Reshaping a minibinder against a DM13 domain-containing protein

This site on a DM13 domain-containing protein from Tamlana mixes aromatic rings, prolines and aliphatic side chains with acidic and other polar groups. The chemical problem is to cover the nonpolar surface while leaving each polar group either a partner or access to water.

The target sequence is: MSRIFIFTCLFFSFFACNTEEIDTEETPIGSSKSGVVATTSDYELMGSFTLSSIENTNNLLLTLNENYVASTELPGLYVYLTNDANSVTNALSLGPVEVFSGAHNYIIENVNLTDYTYLLYWCEPFSVKVGGGDIE

The starting binder, an 84-residue minibinder, is: DERVEAHRRYREETVRDFGLDPNDPELRRIFDEVEEILRRNGGLSKREIKRFRRRFRRHLRERGLLEDPEVRRLIREKYGLLDQ

This is the structural model for those sequences.
Amino acid sequence: MSRIFIFTCLFFSFFACNTEEIDTEETPIGSSKSGVVATTSDYELMGSFTLSSIENTNNLLLTLNENYVASTELPGLYVYLTNDANSVTNALSLGPVEVFSGAHNYIIENVNLTDYTYLLYWCEPFSVKVGGGDIE
Amino acid sequence: DERVEAHRRYREETVRDFGLDPNDPELRRIFDEVEEILRRNGGLSKREIKRFRRRFRRHLRERGLLEDPEVRRLIREKYGLLDQ
């Protein structure tokens, strides 16, 4: 009876090792940059972020961390990747902000990690820069 | 001017969504003031945004629109600035 219990425990341990393969296959992350968004206005914006290449793709993963907060006071708040911290003219739109606190992600297609230098938060209807951060 | 164009898209969508008359003199004054500020200053201040909110909500209230359940849902879902 004791020998059968030992065998069973070894089988369960073997199955636990397979869990690691699932985690690594779903999000193979390559090179990364990071930064902090901060307000440059009277509206709240804070939080750290990472911008990473997704291996074997031409895509980026932008992750806003749990310390992220953005103001809900403005209509049409959008997030952009840009090379001009004060303009959306040549910026890549990531779309409307839908998460105003806590961790979340964007998948950005067909962009190289070095293409943009700034993460910009912008109120479209009133042309108000809320803030942002350098991508380092 | 890209800033004025972005605002005009918002104006057109807003007028359509609330079923408003785009030629209403009061509505024109509200939105034309915003366009003038955009041309002059490149963007609105917090005080100017609050003024827009107050004037536009009053415009809706005078037409009974703030009492309409469908309009209240629209405000909550899409026009959060007006939800106060």

All structures and outcomes here are computed, with each predicted complex judged at its interface, and none is measured. Each step makes substitutions in the working design, meaning the best binder so far.

The first step is p.Tyr10Asn, in helix 1, where the binder's tyrosine rests against target Pro75 and Pro125. Does this variant retain less affinity than the starting design? Yes, it is predicted to retain far less. The binder can no longer be placed reliably on the target. A short polar amide probably cannot replace a ring lying against two prolines, and Tyr10 stays.

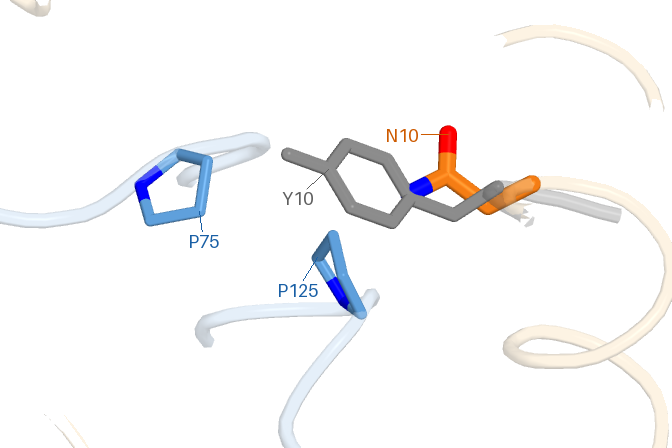
The p.Tyr10Asn variant is laid onto the earlier pose, with the old side chain gray, the new one orange, and target Pro75 and Pro125 blue. Here and below, any dashes link polar atoms that lie close in one sampled model; the text goes by what most predictions agree on, which may be fewer bonds.

Next, p.Tyr10Gln puts a longer amide in place of the same proline-facing ring. Is this variant a stronger binder? No, it is predicted to be far weaker. Again no dependable binding arrangement emerges, suggesting that an extra methylene does not make up for the ring.

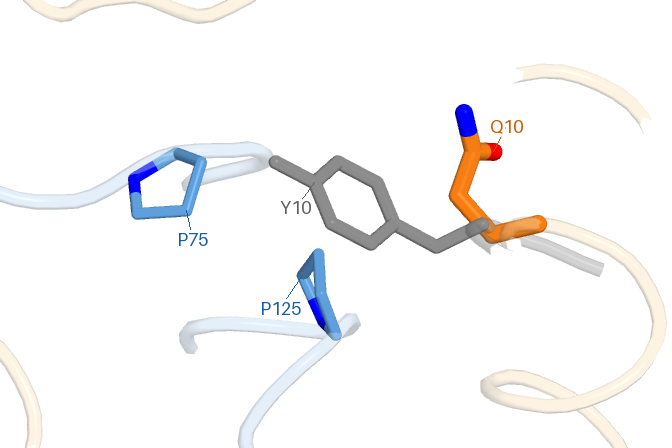
The p.Tyr10Gln variant is laid onto the earlier pose beside target Pro75 and Pro125.

In a loop near the binder's C terminus, Leu81 touches target Pro75 and Phe126. Would the p.Leu81Phe variant bind less well than the working design? No, it is expected to bind far better, and it becomes the working design. Phe81 lies against target Glu73, Leu74 and Pro75, while binder Gln84 gains contact with target Thr72 and Glu73. The broad, flat ring seems to fit this target loop better than a branched chain does.

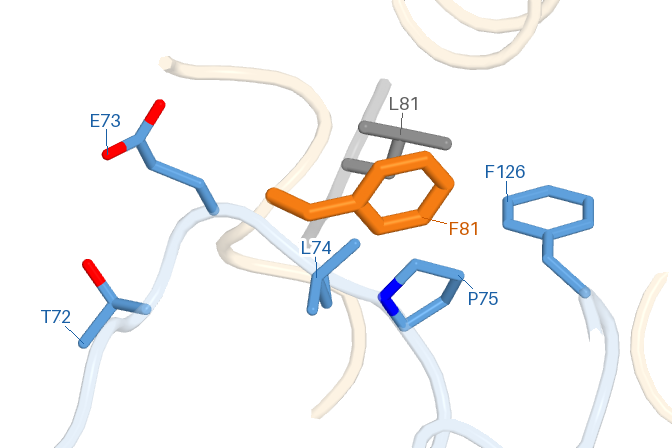
The p.Leu81Phe substitution is shown with target Thr72, Glu73, Leu74, Pro75 and Phe126.

The following step pairs p.Tyr10Phe, at the target prolines, with p.Lys46Trp in helix 3. Binder Lys46 touches target Tyr43, hydrogen-bonds to the backbone of target Asp42 and forms a salt bridge with target Glu73. Does the variant retain less affinity? No, it is predicted to hold more, and both substitutions are carried forward. The binder shifts, Phe10 adds contact with target Phe126, and Trp46 spreads over target Ser41, Tyr43, Leu74, Val128 and Val130. Greater nonpolar burial may explain the gain, but this step alone cannot divide the credit.

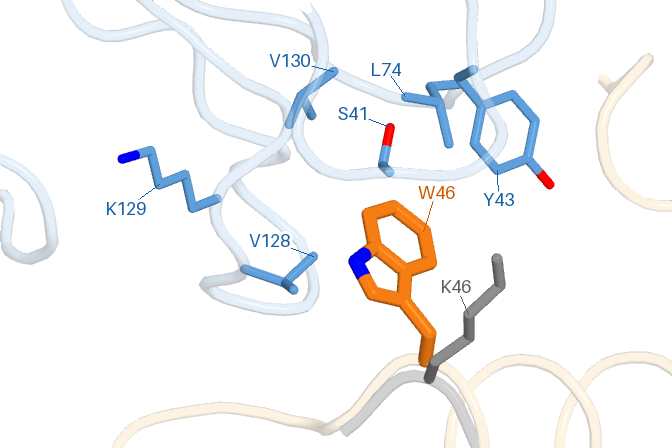
The p.Lys46Trp substitution is shown with target Ser41, Tyr43, Leu74 and Val128 to Val130, the old binder laid onto the new pose.

Now p.Asn41Glu in helix 2 accompanies p.Gly80Arg in a loop. Binder Asn41 has no lasting target contact, and Gly80 only grazes target Glu73. Is this variant a stronger binder? No, it is modelled as far weaker and is dropped. Arg80 reaches target Thr72 and Phe100, but binder Trp46 loses target Leu74 and Val130, and binder Ile49 loses target Val128. Replacing a flexible glycine may disturb how the binder sits, although the new glutamate could also contribute.

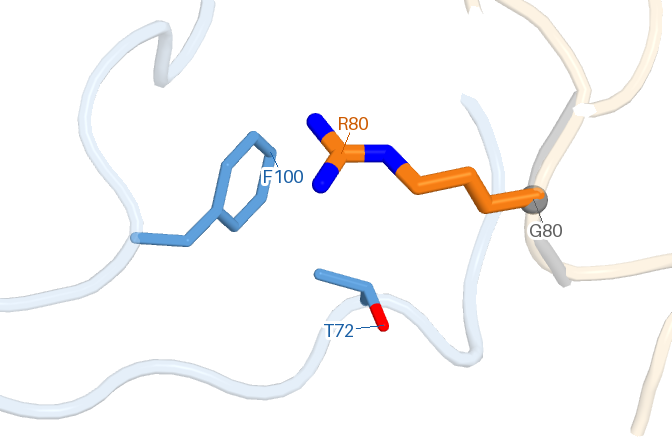
The p.Gly80Arg substitution is shown with target Thr72 and Phe100, the old binder laid onto the new pose.

Binder loop residue Gly43 brushes target Phe126 and Ser127, while Trp46 covers the patch around target Tyr43 and Val128. Would a variant with p.Gly43Ser and p.Trp46Lys bind less well? No, about as well in the prediction, so the working design stands. The binder shifts, Ser43 meets target Ser127, and Lys46 touches target Tyr43 and recovers its salt bridge to target Glu73. Lysine's charge pairing may be a fair exchange for tryptophan's packing, unless the serine is masking a loss.

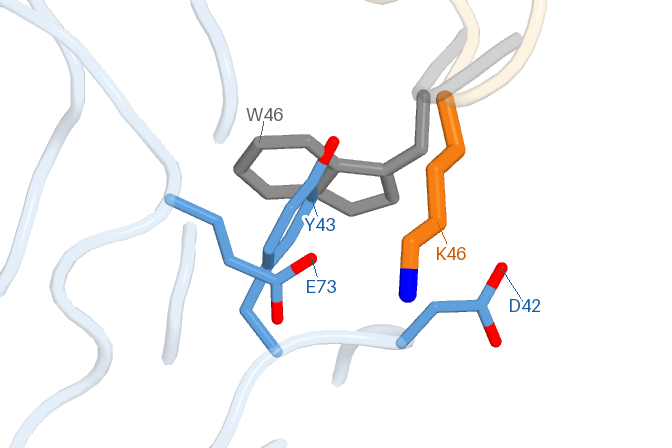
The p.Trp46Lys substitution is shown with target Asp42, Tyr43 and Glu73, the old binder laid onto the new pose.

In helix 1, binder His7 hydrogen-bonds to the backbone of target Pro125. Does the p.His7Phe variant retain less affinity? No, its predicted affinity is about the same, and it is not adopted. Phe7 sits against target Pro125 and Phe126, so nonpolar contact apparently offsets the lost hydrogen bond.

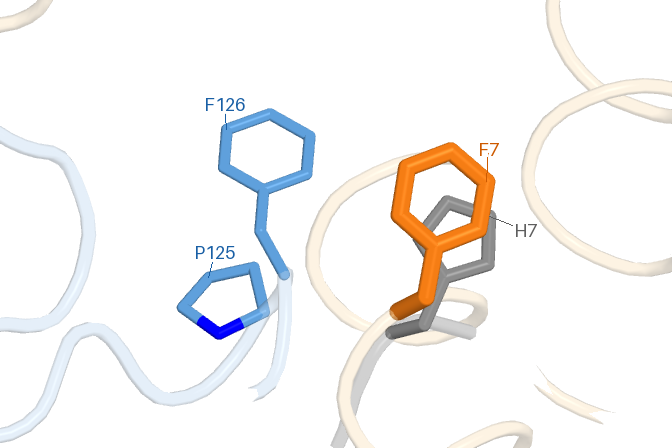
The p.His7Phe substitution is shown beside target Pro125 and Phe126.

Binder loop residue Leu44 leans on target Phe126, and their backbones share a hydrogen bond. Is the p.Leu44Phe variant a stronger binder? No, it is predicted to be far weaker, and leucine stays. Phe44 keeps both interactions, so the contacts do not explain the loss. The larger, stiffer side chain may fit awkwardly here.

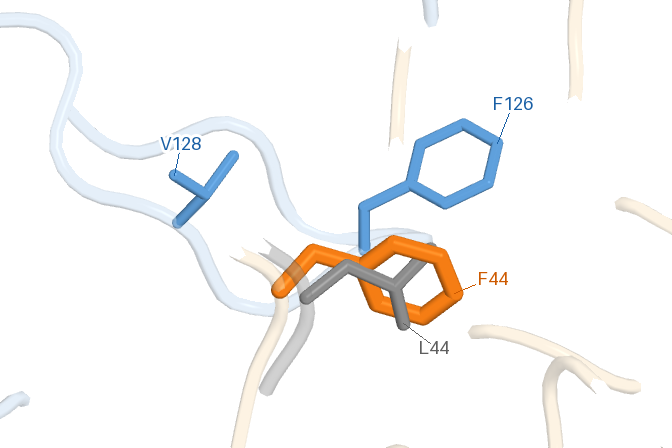
The p.Leu44Phe substitution is shown beside target Phe126 and Val128.

The next pair is p.Leu38Tyr and p.Trp46Val. Binder Leu38, in helix 2, touches target Phe126, and Trp46 spans the surface from target Ser41 across to Val130. Would this variant bind less well? Yes, far less well by prediction, and it is discarded. Tyr38 keeps target Phe126 and adds a hydrogen bond to target Ser127, but Val46 reaches only target Asp42 and Tyr43. Binder Phe81 also loses the backbone hydrogen bond to target Glu73 that it has in the working design. Valine offers neither tryptophan's breadth nor lysine's charge, a plausible cause, though the bulkier Tyr38 may share the blame.

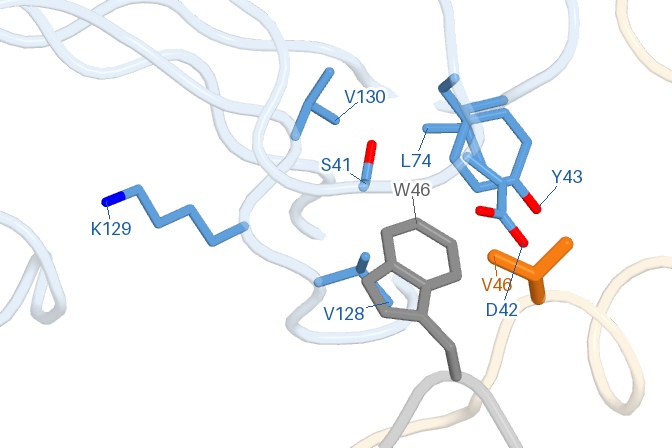
The p.Trp46Val substitution is shown with target Ser41 to Tyr43, Leu74 and Val128 to Val130.

Binder Phe10 contacts target Pro75, Pro125 and Phe126. Does the p.Phe10Met variant retain less affinity? Yes, its computed affinity is far lower, and Phe10 remains. Methionine reaches the same residues, but the binder shifts and its Trp46 loses target Val130. Taken with the two amides, this suggests that the position needs a flat aromatic face and that hydrophobicity alone is insufficient.

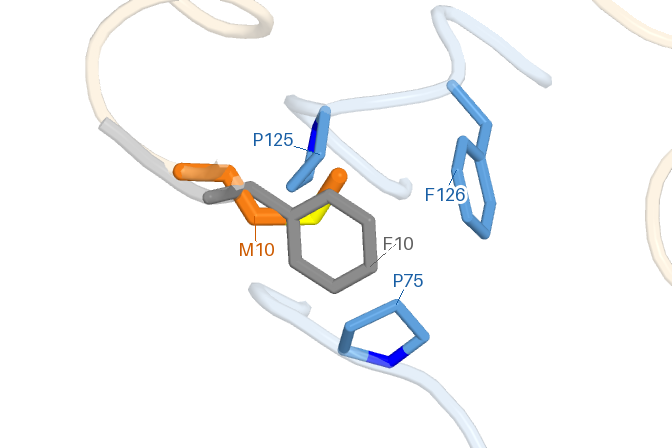
The p.Phe10Met substitution is shown with target Pro75, Pro125 and Phe126.

With p.Phe10Tyr, a hydroxyl returns to the ring that touches those same target residues. Is this variant a stronger binder? No, it is predicted to be weaker and is set aside. Tyr10 keeps both prolines but loses target Phe126, perhaps because the hydroxyl is poorly accommodated in nonpolar surroundings. This isolated reversal supports a contribution from Phe10 to the earlier paired gain.

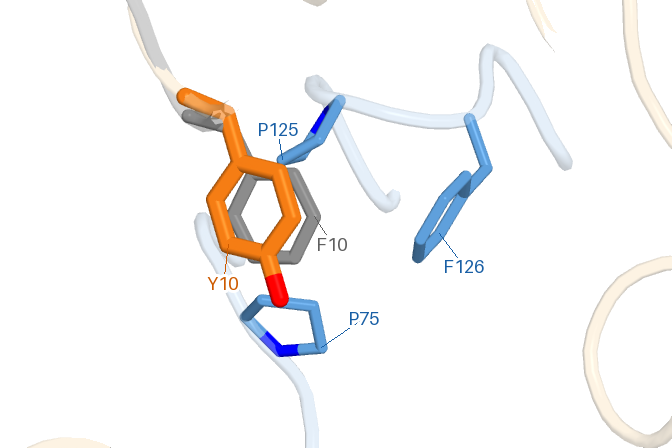
The p.Phe10Tyr substitution is shown with target Pro75, Pro125 and Phe126.

Binder Arg3, in helix 1, lies against target Ser127, and binder Leu38 against target Phe126. Would a variant with p.Arg3Asn and p.Leu38Ile bind less well? No, it is expected to bind about as well, and neither substitution is kept. Asn3 adds a hydrogen bond to target Ser127, while Ile38 only skims target Pro125, Phe126 and Ser127. A small gain and a small loss may cancel, or both changes may matter little.

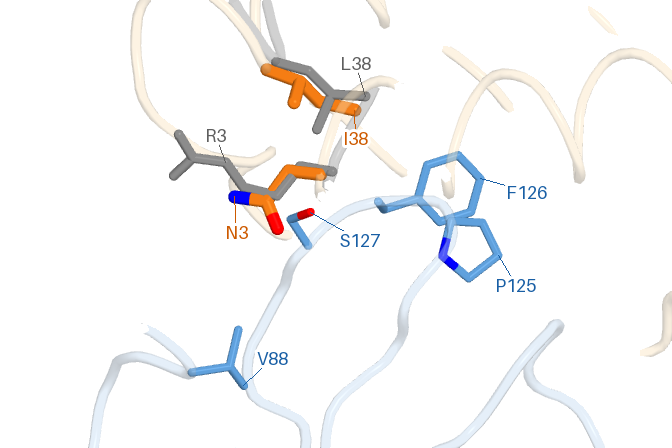
The p.Arg3Asn and p.Leu38Ile substitutions are shown with target Val88, Pro125, Phe126 and Ser127.

In helix 3, binder Phe52 contacts target Phe126, and its neighbour Arg53 just reaches target Tyr43. Does a variant with p.Phe52Tyr and p.Arg53Gln retain less affinity? Yes, far less is predicted, so the working design is unchanged. Tyr52 still meets target Phe126, and Gln53 makes no persistent contact. These modest differences do not account for the drop, though burying a hydroxyl or removing a positive charge near an acidic surface could.

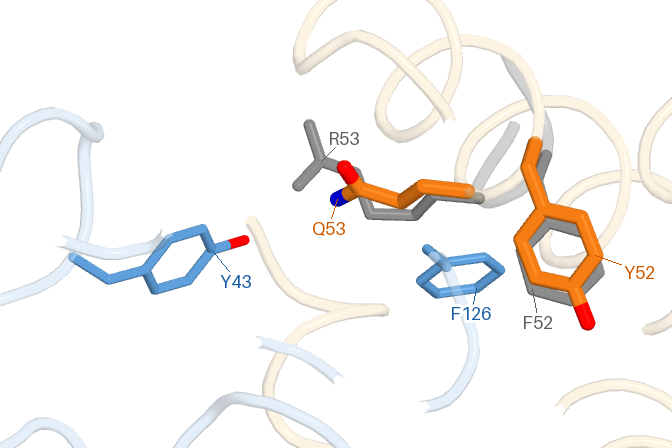
The p.Phe52Tyr and p.Arg53Gln substitutions are shown with target Tyr43 and Phe126.

Two binder rings become aliphatic with p.Phe52Ile and p.Phe81Leu. Both rings touch target Phe126, and Phe81 also meets target Tyr43 and Pro75 and the backbone of Glu73. Is this variant a stronger binder? No, it is modelled as far weaker, and both rings stay. Leu81 holds those other contacts, but binder positions 10, 52 and 81 all lose target Phe126. Uncovering that ring likely outweighs a new hydrogen bond from binder Arg53 to target Tyr43.

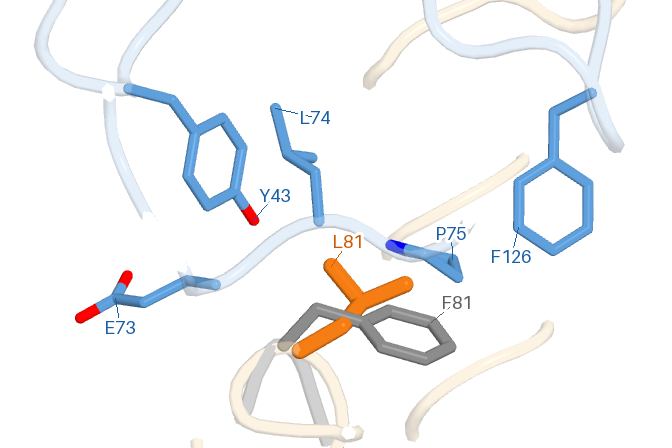
The p.Phe81Leu substitution is shown with target Tyr43, Glu73, Leu74, Pro75 and Phe126.

From helix 2, binder Val34 also touches target Phe126. Would the p.Val34Leu variant bind less well? No, about as well in the model, and valine is retained. Leu34 has no consistent target contact, which suggests that this position contributes little direct packing.

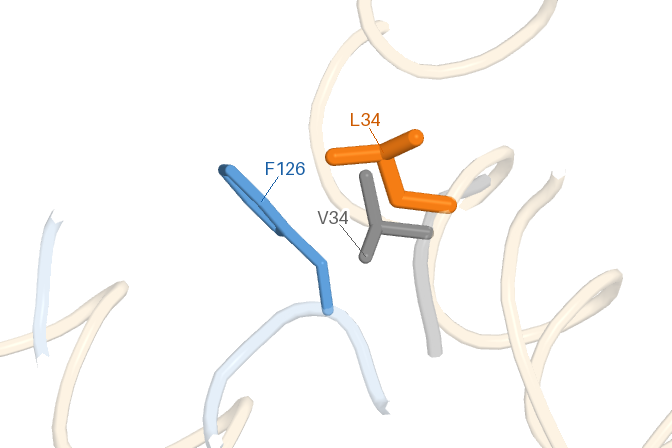
The p.Val34Leu substitution is shown with target Phe126.

Another step combines p.His7Ile with p.Ile49Thr. Binder His7 bonds to the backbone of target Pro125, and Ile49, in helix 3, rests on target Phe126 and Val128. Does the variant retain less affinity? Yes, it is predicted to retain less and is not kept. Ile7 meets target Pro125 and Phe126, while Thr49 keeps target Phe126 and hydrogen-bonds to target Tyr43. However, binder Phe10 loses target Phe126, and binder Trp46 loses target Leu74 and Val130. Either substitution could be loosening the neighbouring nonpolar packing.

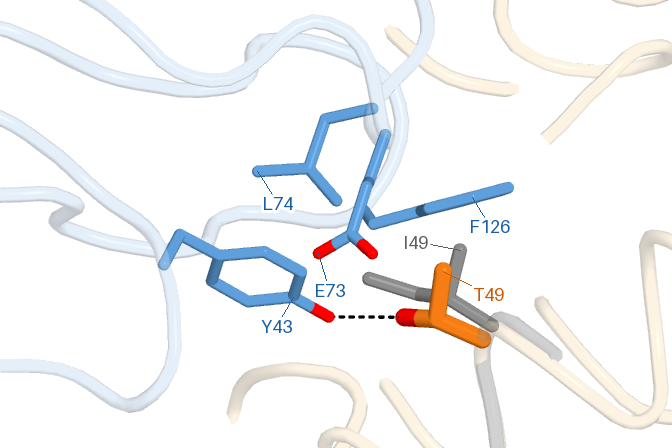
The p.Ile49Thr substitution is shown with target Tyr43, Glu73, Leu74 and Phe126, the old binder laid onto the new pose.

The same histidine and isoleucine, with the same contacts, now undergo p.His7Phe and p.Ile49Val. Is this variant a stronger binder? Yes, it is predicted to be stronger, and it becomes the working design. Phe7 lies on target Pro125 and Phe126, Val49 keeps target Phe126 but gives up Val128, and binder Trp46 gains target Lys129. Because p.His7Phe alone makes little difference, the gain probably comes from valine or from the combination. A smaller side chain that is still nonpolar may let its neighbours settle more closely.

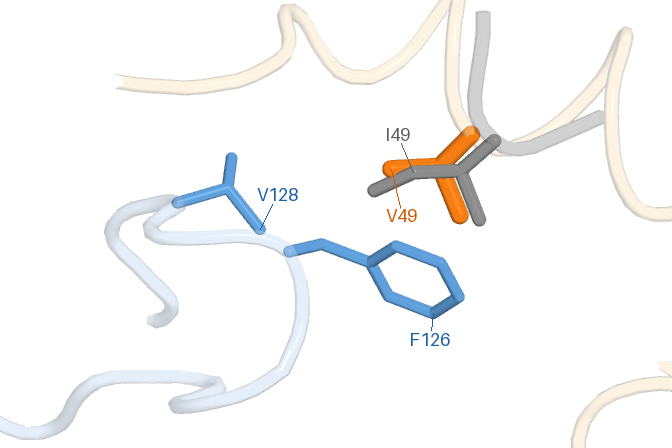
The p.Ile49Val substitution is shown with target Phe126 and Val128.

Binder Val34 now scarcely reaches target Phe126, while Phe81 contacts target Tyr43, Leu74, Pro75 and Phe126 and the backbone of Glu73. Would a variant with p.Val34Arg and p.Phe81Tyr bind less well? Yes, it is expected to bind less well and is dropped. Arg34 finds no stable target partner, and Tyr81 trades packing against target Leu74 for Glu73. In helix 1, binder Ala6 loses target Glu124 and binder Phe7 loses target Pro125. Added polarity near the nonpolar cluster may be responsible, but the two substitutions cannot be separated.

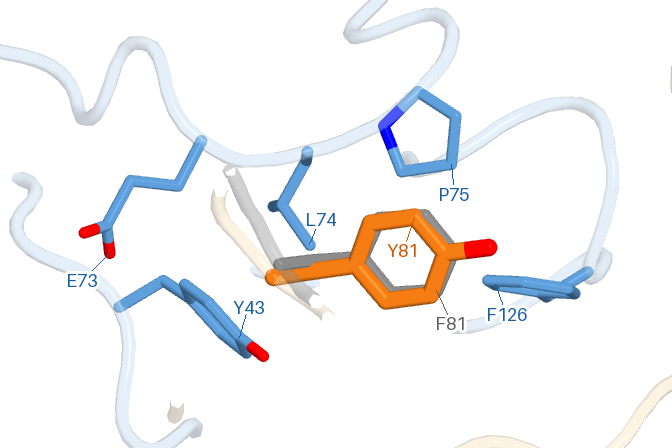
The p.Phe81Tyr substitution is shown with target Tyr43, Glu73, Leu74, Pro75 and Phe126.

The best design overall carries p.His7Phe, p.Tyr10Phe, p.Lys46Trp, p.Ile49Val and p.Leu81Phe. It is predicted to bind far better than the starting design, and its interface is modelled with confidence.

Its sequence is: DERVEAFRRFREETVRDFGLDPNDPELRRIFDEVEEILRRNGGLSWREVKRFRRRFRRHLRERGLLEDPEVRRLIREKYGFLDQ

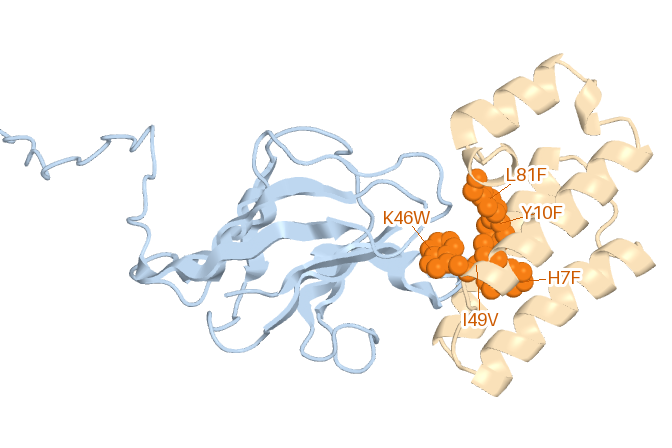
The whole final complex is shown with the target pale blue, the binder pale orange, and side chains that differ from the start as orange spheres.

The predictions favor a binder that surrounds target Phe126 and the nearby Pro75 and Pro125 with nonpolar side chains. Phenylalanine at binder positions 10 and 81 has the clearest support. Leu44 and Phe52 complete the binder's enclosure, with backbone hydrogen bonds from binder Leu44 to target Phe126 and from binder Phe81 to target Glu73. Binder Val49 is favored in company with Phe7. At binder position 46, tryptophan covers target Tyr43 and the strand from Val128 to Val130, although a salt-bridging lysine does about as well when accompanied by binder Ser43. Binder positions 3, 34 and 38 tolerate some change.

The predictions disfavor amides or methionine at binder position 10, phenylalanine at 44, and removing the rings at 52 and 81 together. Tyrosine fares worse than phenylalanine at 10, and paired substitutions hint at the same for 52 and 81. Valine at 46, threonine at 49 and arginine at 80 are likewise suspect, though each appears only alongside another substitution. Across these steps, a new hydrogen bond does not rescue a design that gives up much of its central nonpolar packing.